# Designing a nanobody against cgi121

The target was the EKC/KEOPS complex subunit cgi121 from Schizosaccharomyces pombe.

Target sequence: MILPLFPETQVHVFVYENVSNCAAIHEQLISQNPIYDYAFLDAATILYKKQVYSAIIRALEDRRDEQMKTKTIHSEVILSLSPKTEISSAFRQFSMTKKSKNIVVVKIDSKLTEEEEFERLDKLVEGNRVEFSDEELQKLIDFKVLKKNYKLDPSTLENPLASILSSIALRGYS

Starting nanobody: QVQLVESGGGLVQAGGSLRLSCAASGRTFSSYGMAWFRRAPGKEREFVAAISWRGGSTFYTDSVKGRFTISRDHAKNTVSLQMNSLRPEDTAVYYCAAEPGYSLFDTASEYDYWGQGTRVTVSA

A model of the two together, with the target as the first chain:
């Protein structure tokens, strides 16, 4: 997939449900294994495709502007999901953990087609790929986690998308 | 929440230039991605240009690259479309659109806030 604002940057997003090896993946991420150079997100924190794309675009803008706060573009995506500037909080709130069951996986700067990248990723993730869609994400979300991460109250729950996207956009500027 | 008002349309000869402006109201304008779409008579709205919420990223449909420039002014809460080397096929109603954070696609359905449009007519 090519983002209109960054036409030279190929991005792929994959969703897996019922992942049985998150603990093994987590160990590889801690070890900084280059084969695992993706952003691994907990699907319990992601309700919308636009949530992920907004974080990707913010990370790419910050890379272009030499304003990244983390060492890799994939870790910057994880930070960019957060309404707060603290790096450790963003990782605790949005990253895949050893206990995660469903994940969203982001690859930025891919040199591969979606199917080629999937073939590579599928060797690493023991789970069932589902479509990256709002319909599938809504089945995997934990609304208690979403409300806590973005400080949503009952008045914003009718249209949480606008509140979430504004939080991502305004981090560091409000 | 966001109100958009376009201006600057009119009649211009082919090869001429025109500058469209979109005035936005709302305290969150800086958190919105902005786009221009256009609709020729009897056709669907088509994407023209987009600009990121901070103004540092721009994107254009191929037919206007090199001729049109989108920009934004946070102090004035405006986005502009400078249109140079206009052609008769650029004749359309031009719409300003906005979305918080933004949808990253050149698809009209991704945008919830729209202006009323301003007519641009390019004569041969």
């Amino acid at each position: 997939m090519i983002l209109p604002l960054f036409p030279e940057t190929q991005v792929h997003v994959f969703v897996y449900e019922n992942v049985s090896n998150c603990a093994a993946i987590h160990e590889q991420l801690i070890s900084q294994n280059p084969i695992y150079d993706y952003a691994f997100l907990d699907a319990a924190t992601i309700l919308y495709k636009k949530q992920v794309y907004s974080a990707i675009i913010r990370a790419l803008e910050d890379r272009r502007d030499e304003q990244m706060k983390t060492k890799t573009i994939h870790s910057e995506v994880i930070l960019s999901l957060s309404p707060k500037t603290e790096i450790s909080s963003a990782f605790r709130q949005f990253s895949m953990t050893k206990k995660s069951k469903n994940i969203v996986v982001v690859k930025i700067d891919s040199k591969l087609t979606e199917e080629e990248e999937f073939e590579r990723l599928d060797k690493l993730v023991e789970g069932n790929r589902v479509e990256f869609s709002d319909e599938e994400l809504q089945k995997l979300i934990d609304f208690k986690v979403l409300k806590k991460n973005y400080k949503l109250d009952p008045s914003t729950l009718e249209n949480p998308l606008a509140s979430i996207l504004s939080s991502i956009a305004l981090r560091g500027y409000s | 929440q966001v109100q958009l008002v376009e201006s600057g349309g009119g009649l211009v000869q082919a090869g001429g230039s025109l500058r469209l402006s979109c005035a936005a109201s709302g305290r969150t304008f800086s958190s919105y991605g902005m786009a221009w779409f256009r609709r020729a008579p009897g056709k669907e709205r088509e994407f023209v240009a987009a600009i990121s919420w901070r103004g540092g990223s721009t994107f254009y449909t191929d037919s206007v690259k090199g001729r049109f420039t989108i920009s934004r002014d946070h102090a004035k809460n405006t986005v502009s479309l400078q249109m140079n080397s206009l052609r008769p096929e650029d004749t359309a109603v031009y719409y300003c659109a906005a979305e918080p954070g933004y949808s990253l696609f050149d698809t009209a359905s991704e945008y919830d806030y729209w202006g009323q449009g301003t007519r641009v007519t390019v004569s041969a």

All structures and binding effects here were computed rather than measured, so they could be mistaken.

## Around binder position 33 in CDR1

The first design combined R27->F and G33->A (numbered sequentially along each chain), and the prediction was impaired binding. Neither original residue had a steady target contact, and the variant could not be placed reliably, so the contacts offered no explanation. The starting nanobody remained the baseline.

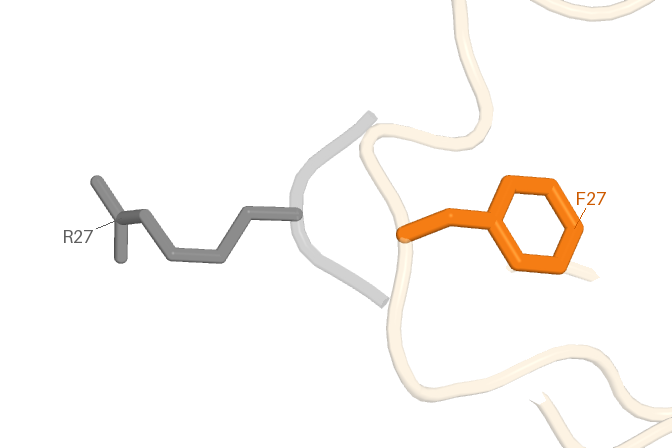
R27->F with the old binder laid onto the new pose, the old side chain gray and the new one orange; target residues, blue in close-ups, are too distant to appear. In every panel, a dashed line is a polar contact in that particular model; the description keeps to bonds found in a majority of the models.

With G33->A and Y113->H, predicted binding stayed about level. Binder Y113 had made no lasting contact either, and the new pose was again uncertain. Neither swap was kept.

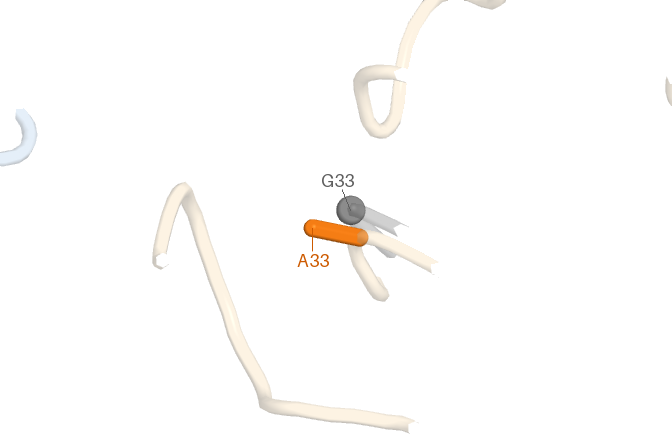
G33->A, with no target residue near enough to draw.

The binder was next altered by G33->A and G56->S, and its modelled grip was much as before. The backbone of binder G56 had hydrogen-bonded to target R64, but without a trustworthy pose, the serine's role was unclear. The baseline stood.

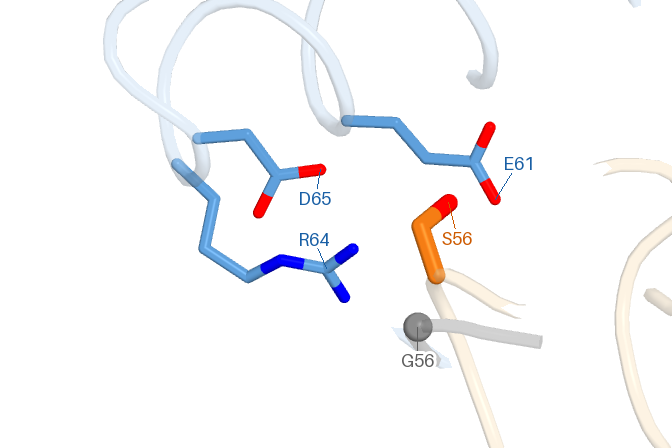
G56->S beside target E61, R64 and D65.

For G33->V alone, the model gave impaired binding, and the swap was dropped. A branched side chain may have fitted poorly where glycine had been, though the glycine had no steady contact and the variant no reliable pose to confirm this.

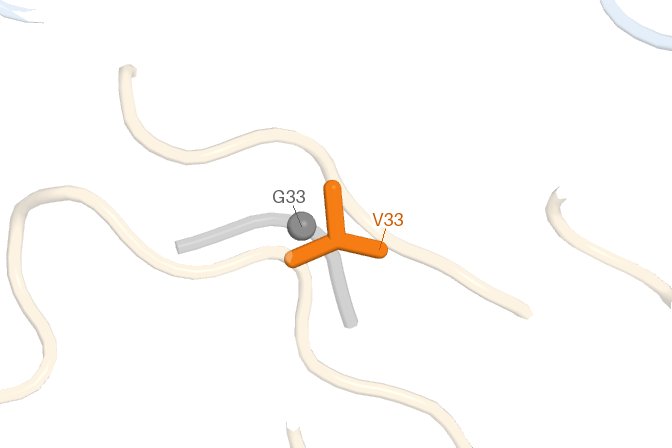
G33->V, with no target residue in drawing range.

## The target's L170 helix and Y53 patch

Given S31->G, G33->A and S103->A, predicted binding rose, making this design the baseline. Binder S31 had rested against target L170, whereas glycine only grazed A169 and L170. Binder A33 made no steady contact, and position 103 lost its faint touch on target K50.

Meanwhile, binder W53 gained packing against target L170, and binder Y102 against target A169, although hydrogen bonds to target E61 and R64 disappeared. Smaller side chains may have let the aromatic rings settle onto the helix, but no single swap could be credited.

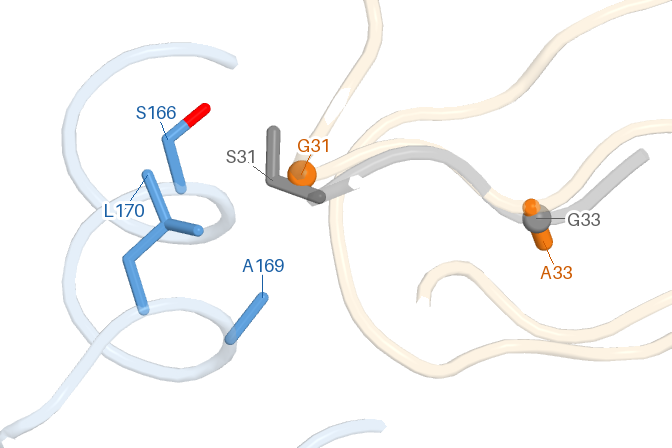
S31->G and G33->A with target S166, A169 and L170.

A50->T, L104->I and D106->N came next, and they tightened the predicted grip greatly. Binder L104 had been lying against target L5, while isoleucine met target K50 and Y53 instead. Binder T50 now brushed target L5, and position 106 eased away from target P4. The hydrogen bonds from binder S52 to target E61 and from the binder's G56 backbone to target R64 returned, though other contacts with target L5 and K50 were lost.

Isoleucine plausibly suited the tyrosine ring and the lysine's hydrocarbon stem, but its share of the gain was not isolated. All three swaps were carried forward.

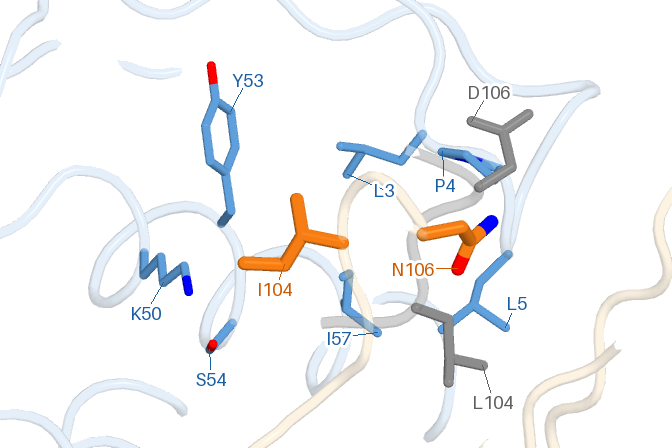
L104->I and D106->N with target P4, L5, K50, Y53 and their neighbours.

The model returned severely impaired binding for S30->F, G31->F and G101->I. Binder position 30 lost its contact with target L170. The two glycines had only skimmed that helix, and now binder F31 pressed on target L170 and binder I101 on target L165.

Elsewhere, binder S52 lost its hydrogen bond to target E61, and binder R54 its salt bridge to target D62. The added bulk may have bought local packing at the expense of polar contacts. The baseline was unchanged.

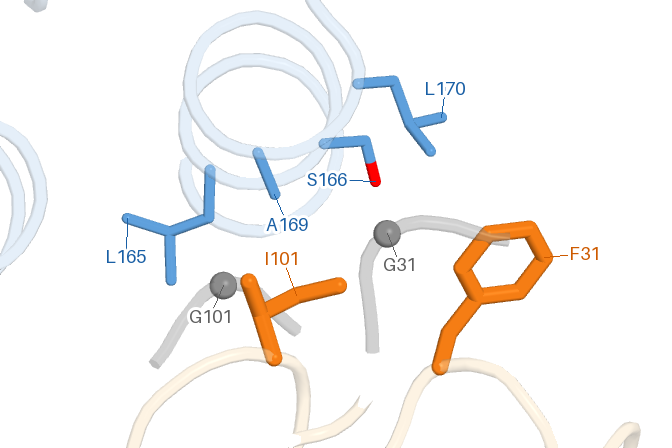
G101->I and G31->F with target L165, S166, A169 and L170.

Expected binding rose with S30->K, A35->G, G56->S and F105->Y, and all four entered the baseline. Binder S56 kept the backbone bond to target R64 and added hydrogen bonds to target E61, R64 and D65, a natural role for a small hydroxyl among charged residues. Binder Y105 retained phenylalanine's packing on target M1 and Y53 and also reached K50.

Binder position 30 still lay against target L170, and position 35 stayed out of contact. Serine was a tempting explanation, but it had brought no gain in the earlier design with G33->A.

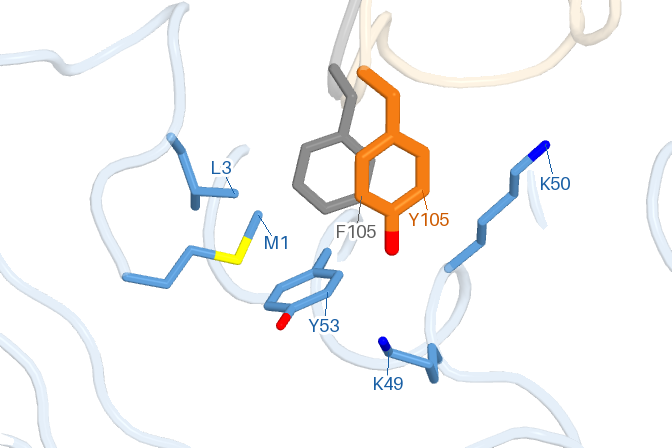
F105->Y with target M1, L3, K49, K50 and Y53.

## The charged face around target E61

The binder was altered by G31->V, S56->E, Y102->L and N106->E, and its computed grip loosened sharply. Binder Y102 had touched target L5, S54, I57, R58, E61 and A169, with a hydrogen bond to E61. Leucine kept only I57, R58 and A169. Binder E56 lost the serine's hydrogen bonds, perhaps repelled by target E61 and D65.

Binder V31 packed against the target's L170 helix, and position 106 still just grazed target P4. The pose shifted, and new CDR1 contacts apparently did not compensate for binder R54 losing its salt bridges to target D62 and D65. Nothing was kept.

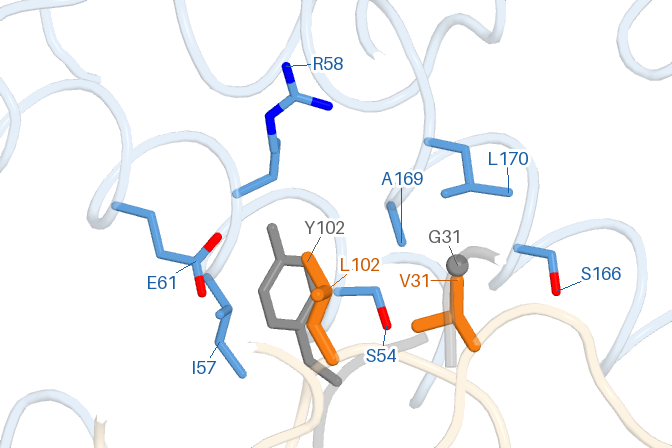
Y102->L and G31->V with target residues including I57, R58, E61, A169 and L170.

For R54->A, T58->Y and G101->V, the prediction was heavily impaired binding, so the baseline held. Despite lying near the like-charged target R58, binder R54 had formed salt bridges with target E61, D62 and D65, hydrogen-bonded to Q67 and leaned on Y173. Alanine did none of this.

Binder position 58 remained marginal at target L5, while binder V101 gained packing on target L165 and A169. Removing a positive charge from an acidic patch was the likeliest cost, although crowding at binder position 101 could have contributed.

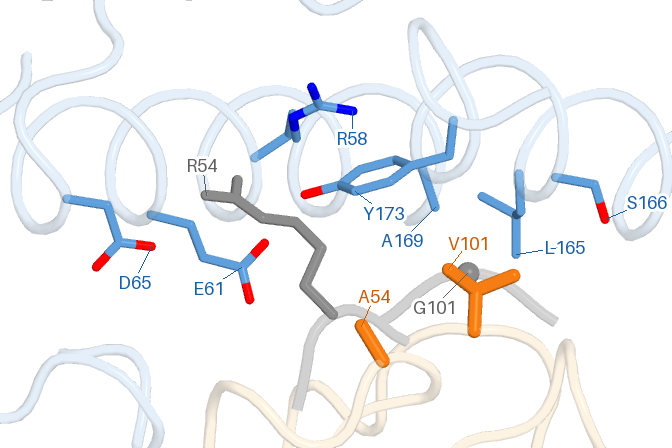
R54->A and G101->V with target residues including E61, D65, L165, A169 and Y173.

Given G35->A and T107->E, modelled binding stayed roughly level, and neither was adopted. Neither position had a steady target contact before or after. Restoring alanine at no clear cost suggested that binder G35 had mattered little to the earlier gain.

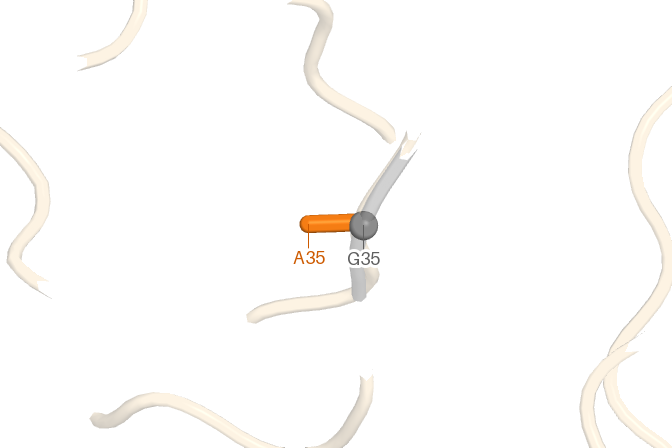
G35->A, with no target residue close enough to show.

S57->A, T58->I, E99->V and S109->E tightened the predicted grip slightly and joined the baseline. Binder S57 had hydrogen-bonded to target E61 and R64. Alanine instead nestled against target L5 and E61 and bonded to E61 through its backbone, possibly a modestly favourable trade.

Binder I58 only brushed target L5 and R64, and binder positions 99 and 109 had no steady contact on either side of the swap. Binder Y105 lost its packing on target K50.

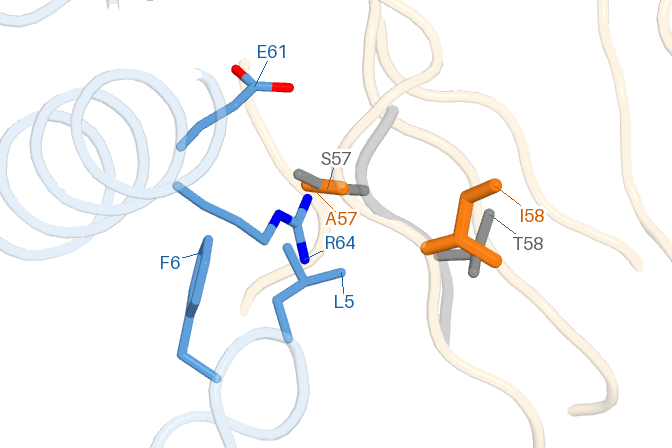
S57->A and T58->I with target L5, F6, E61 and R64.

## CDR3 and the neighbouring loops

The model gave strongly impaired binding for G31->H with Y105->N, and both were discarded. Binder Y105 had covered target M1 and Y53, whereas the smaller, polar asparagine merely grazed P4. Binder H31 packed against target L170, while binder K30 and W53 lost their hold on it. Both the missing ring and the crowded CDR1 were plausible causes.

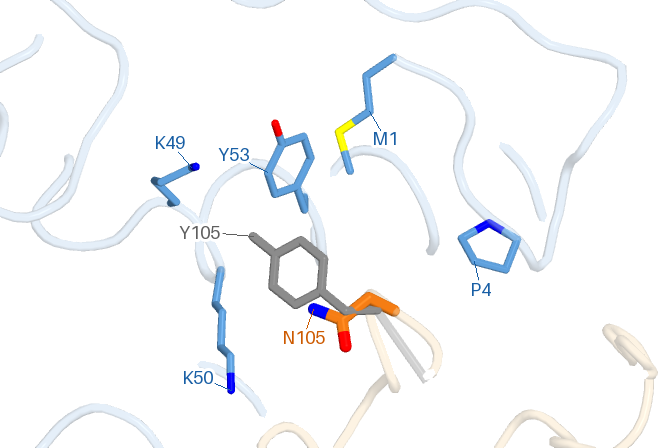
Y105->N with target M1, P4, K49, K50 and Y53.

With S56->W, P100->L and G101->K, predicted binding dropped steeply, leaving the baseline in place. Binder S56 had bonded to target E61, R64 and D65, binder P100 had sat on target A162 and L165, and binder G101 had skimmed the same helix. Larger residues may not have fitted, but the new pose was too uncertain to tell.

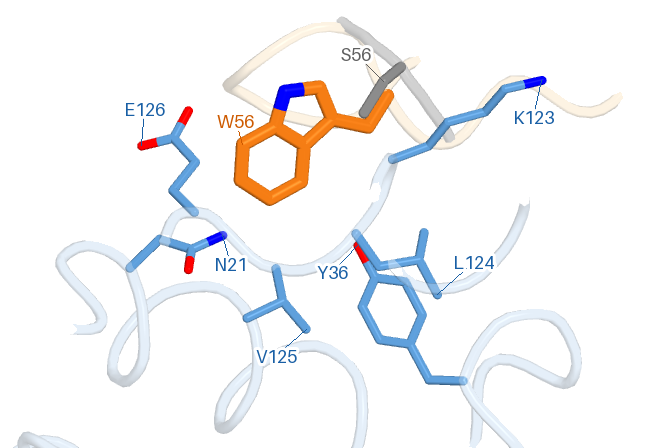
S56->W with the old binder laid onto the new pose, showing target N21, Y36 and K123 to E126.

The binder was altered by A108->P and E109->D, which left its expected grip about as it was. Neither position contacted the target steadily before or after. Target Y173 gained packing from binder W53 and lost a hydrogen bond from binder R54. These swaps were not kept.

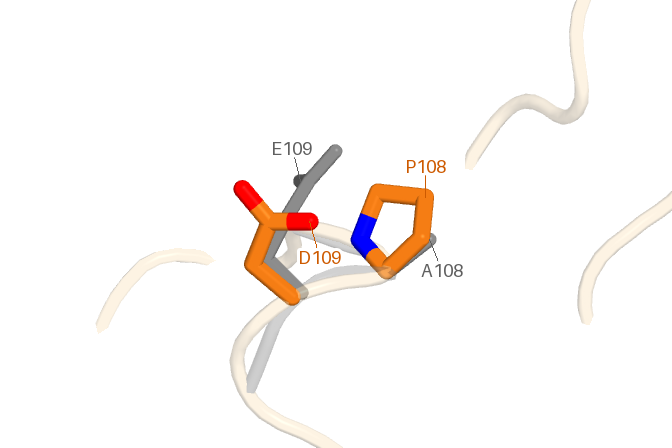
A108->P and E109->D, with no target residue near enough to appear.

## The interface as a whole

The best design was the baseline reached with S57->A, T58->I, E99->V and S109->E. It had a confidently modelled interface and was predicted to bind far better than the starting nanobody.

Its sequence: QVQLVESGGGLVQAGGSLRLSCAASGRTFKGYAMGWFRRAPGKEREFVATISWRGSAIFYTDSVKGRFTISRDHAKNTVSLQMNSLRPEDTAVYYCAAVPGYAIYNTAEEYDYWGQGTRVTVSA

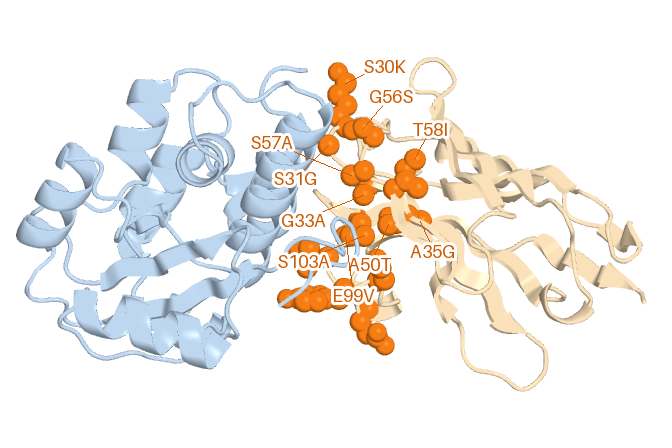
The whole final complex, with the target pale blue, the binder pale orange and side chains that differ from the start as orange spheres.

At the target's charged face around E61, D62, R64 and D65, the predictions favoured a binder with arginine at 54 for salt bridges, serines at 52 and 56 for hydrogen bonds, and a small residue at 57. Binder Y102 spanned the surface from target L5 to A169 while bonding to E61.

Around this polar centre they favoured nonpolar packing: binder I104 on target K50 and Y53, an aromatic ring at binder 105 on target M1 and Y53, and binder F59 on target P4 and L5. Binder K30, W53 and P100 lined the target helix from A162 to L170, with glycines at binder 31 and 101 apparently leaving them room.

The predictions disfavoured designs with bulk at binder positions 31 or 101, valine at 33, an acidic or large residue at 56, or the loss of R54, Y102 or the ring at 105. Apart from valine at 33, those warnings came from combined swaps, so their individual costs remained inferences.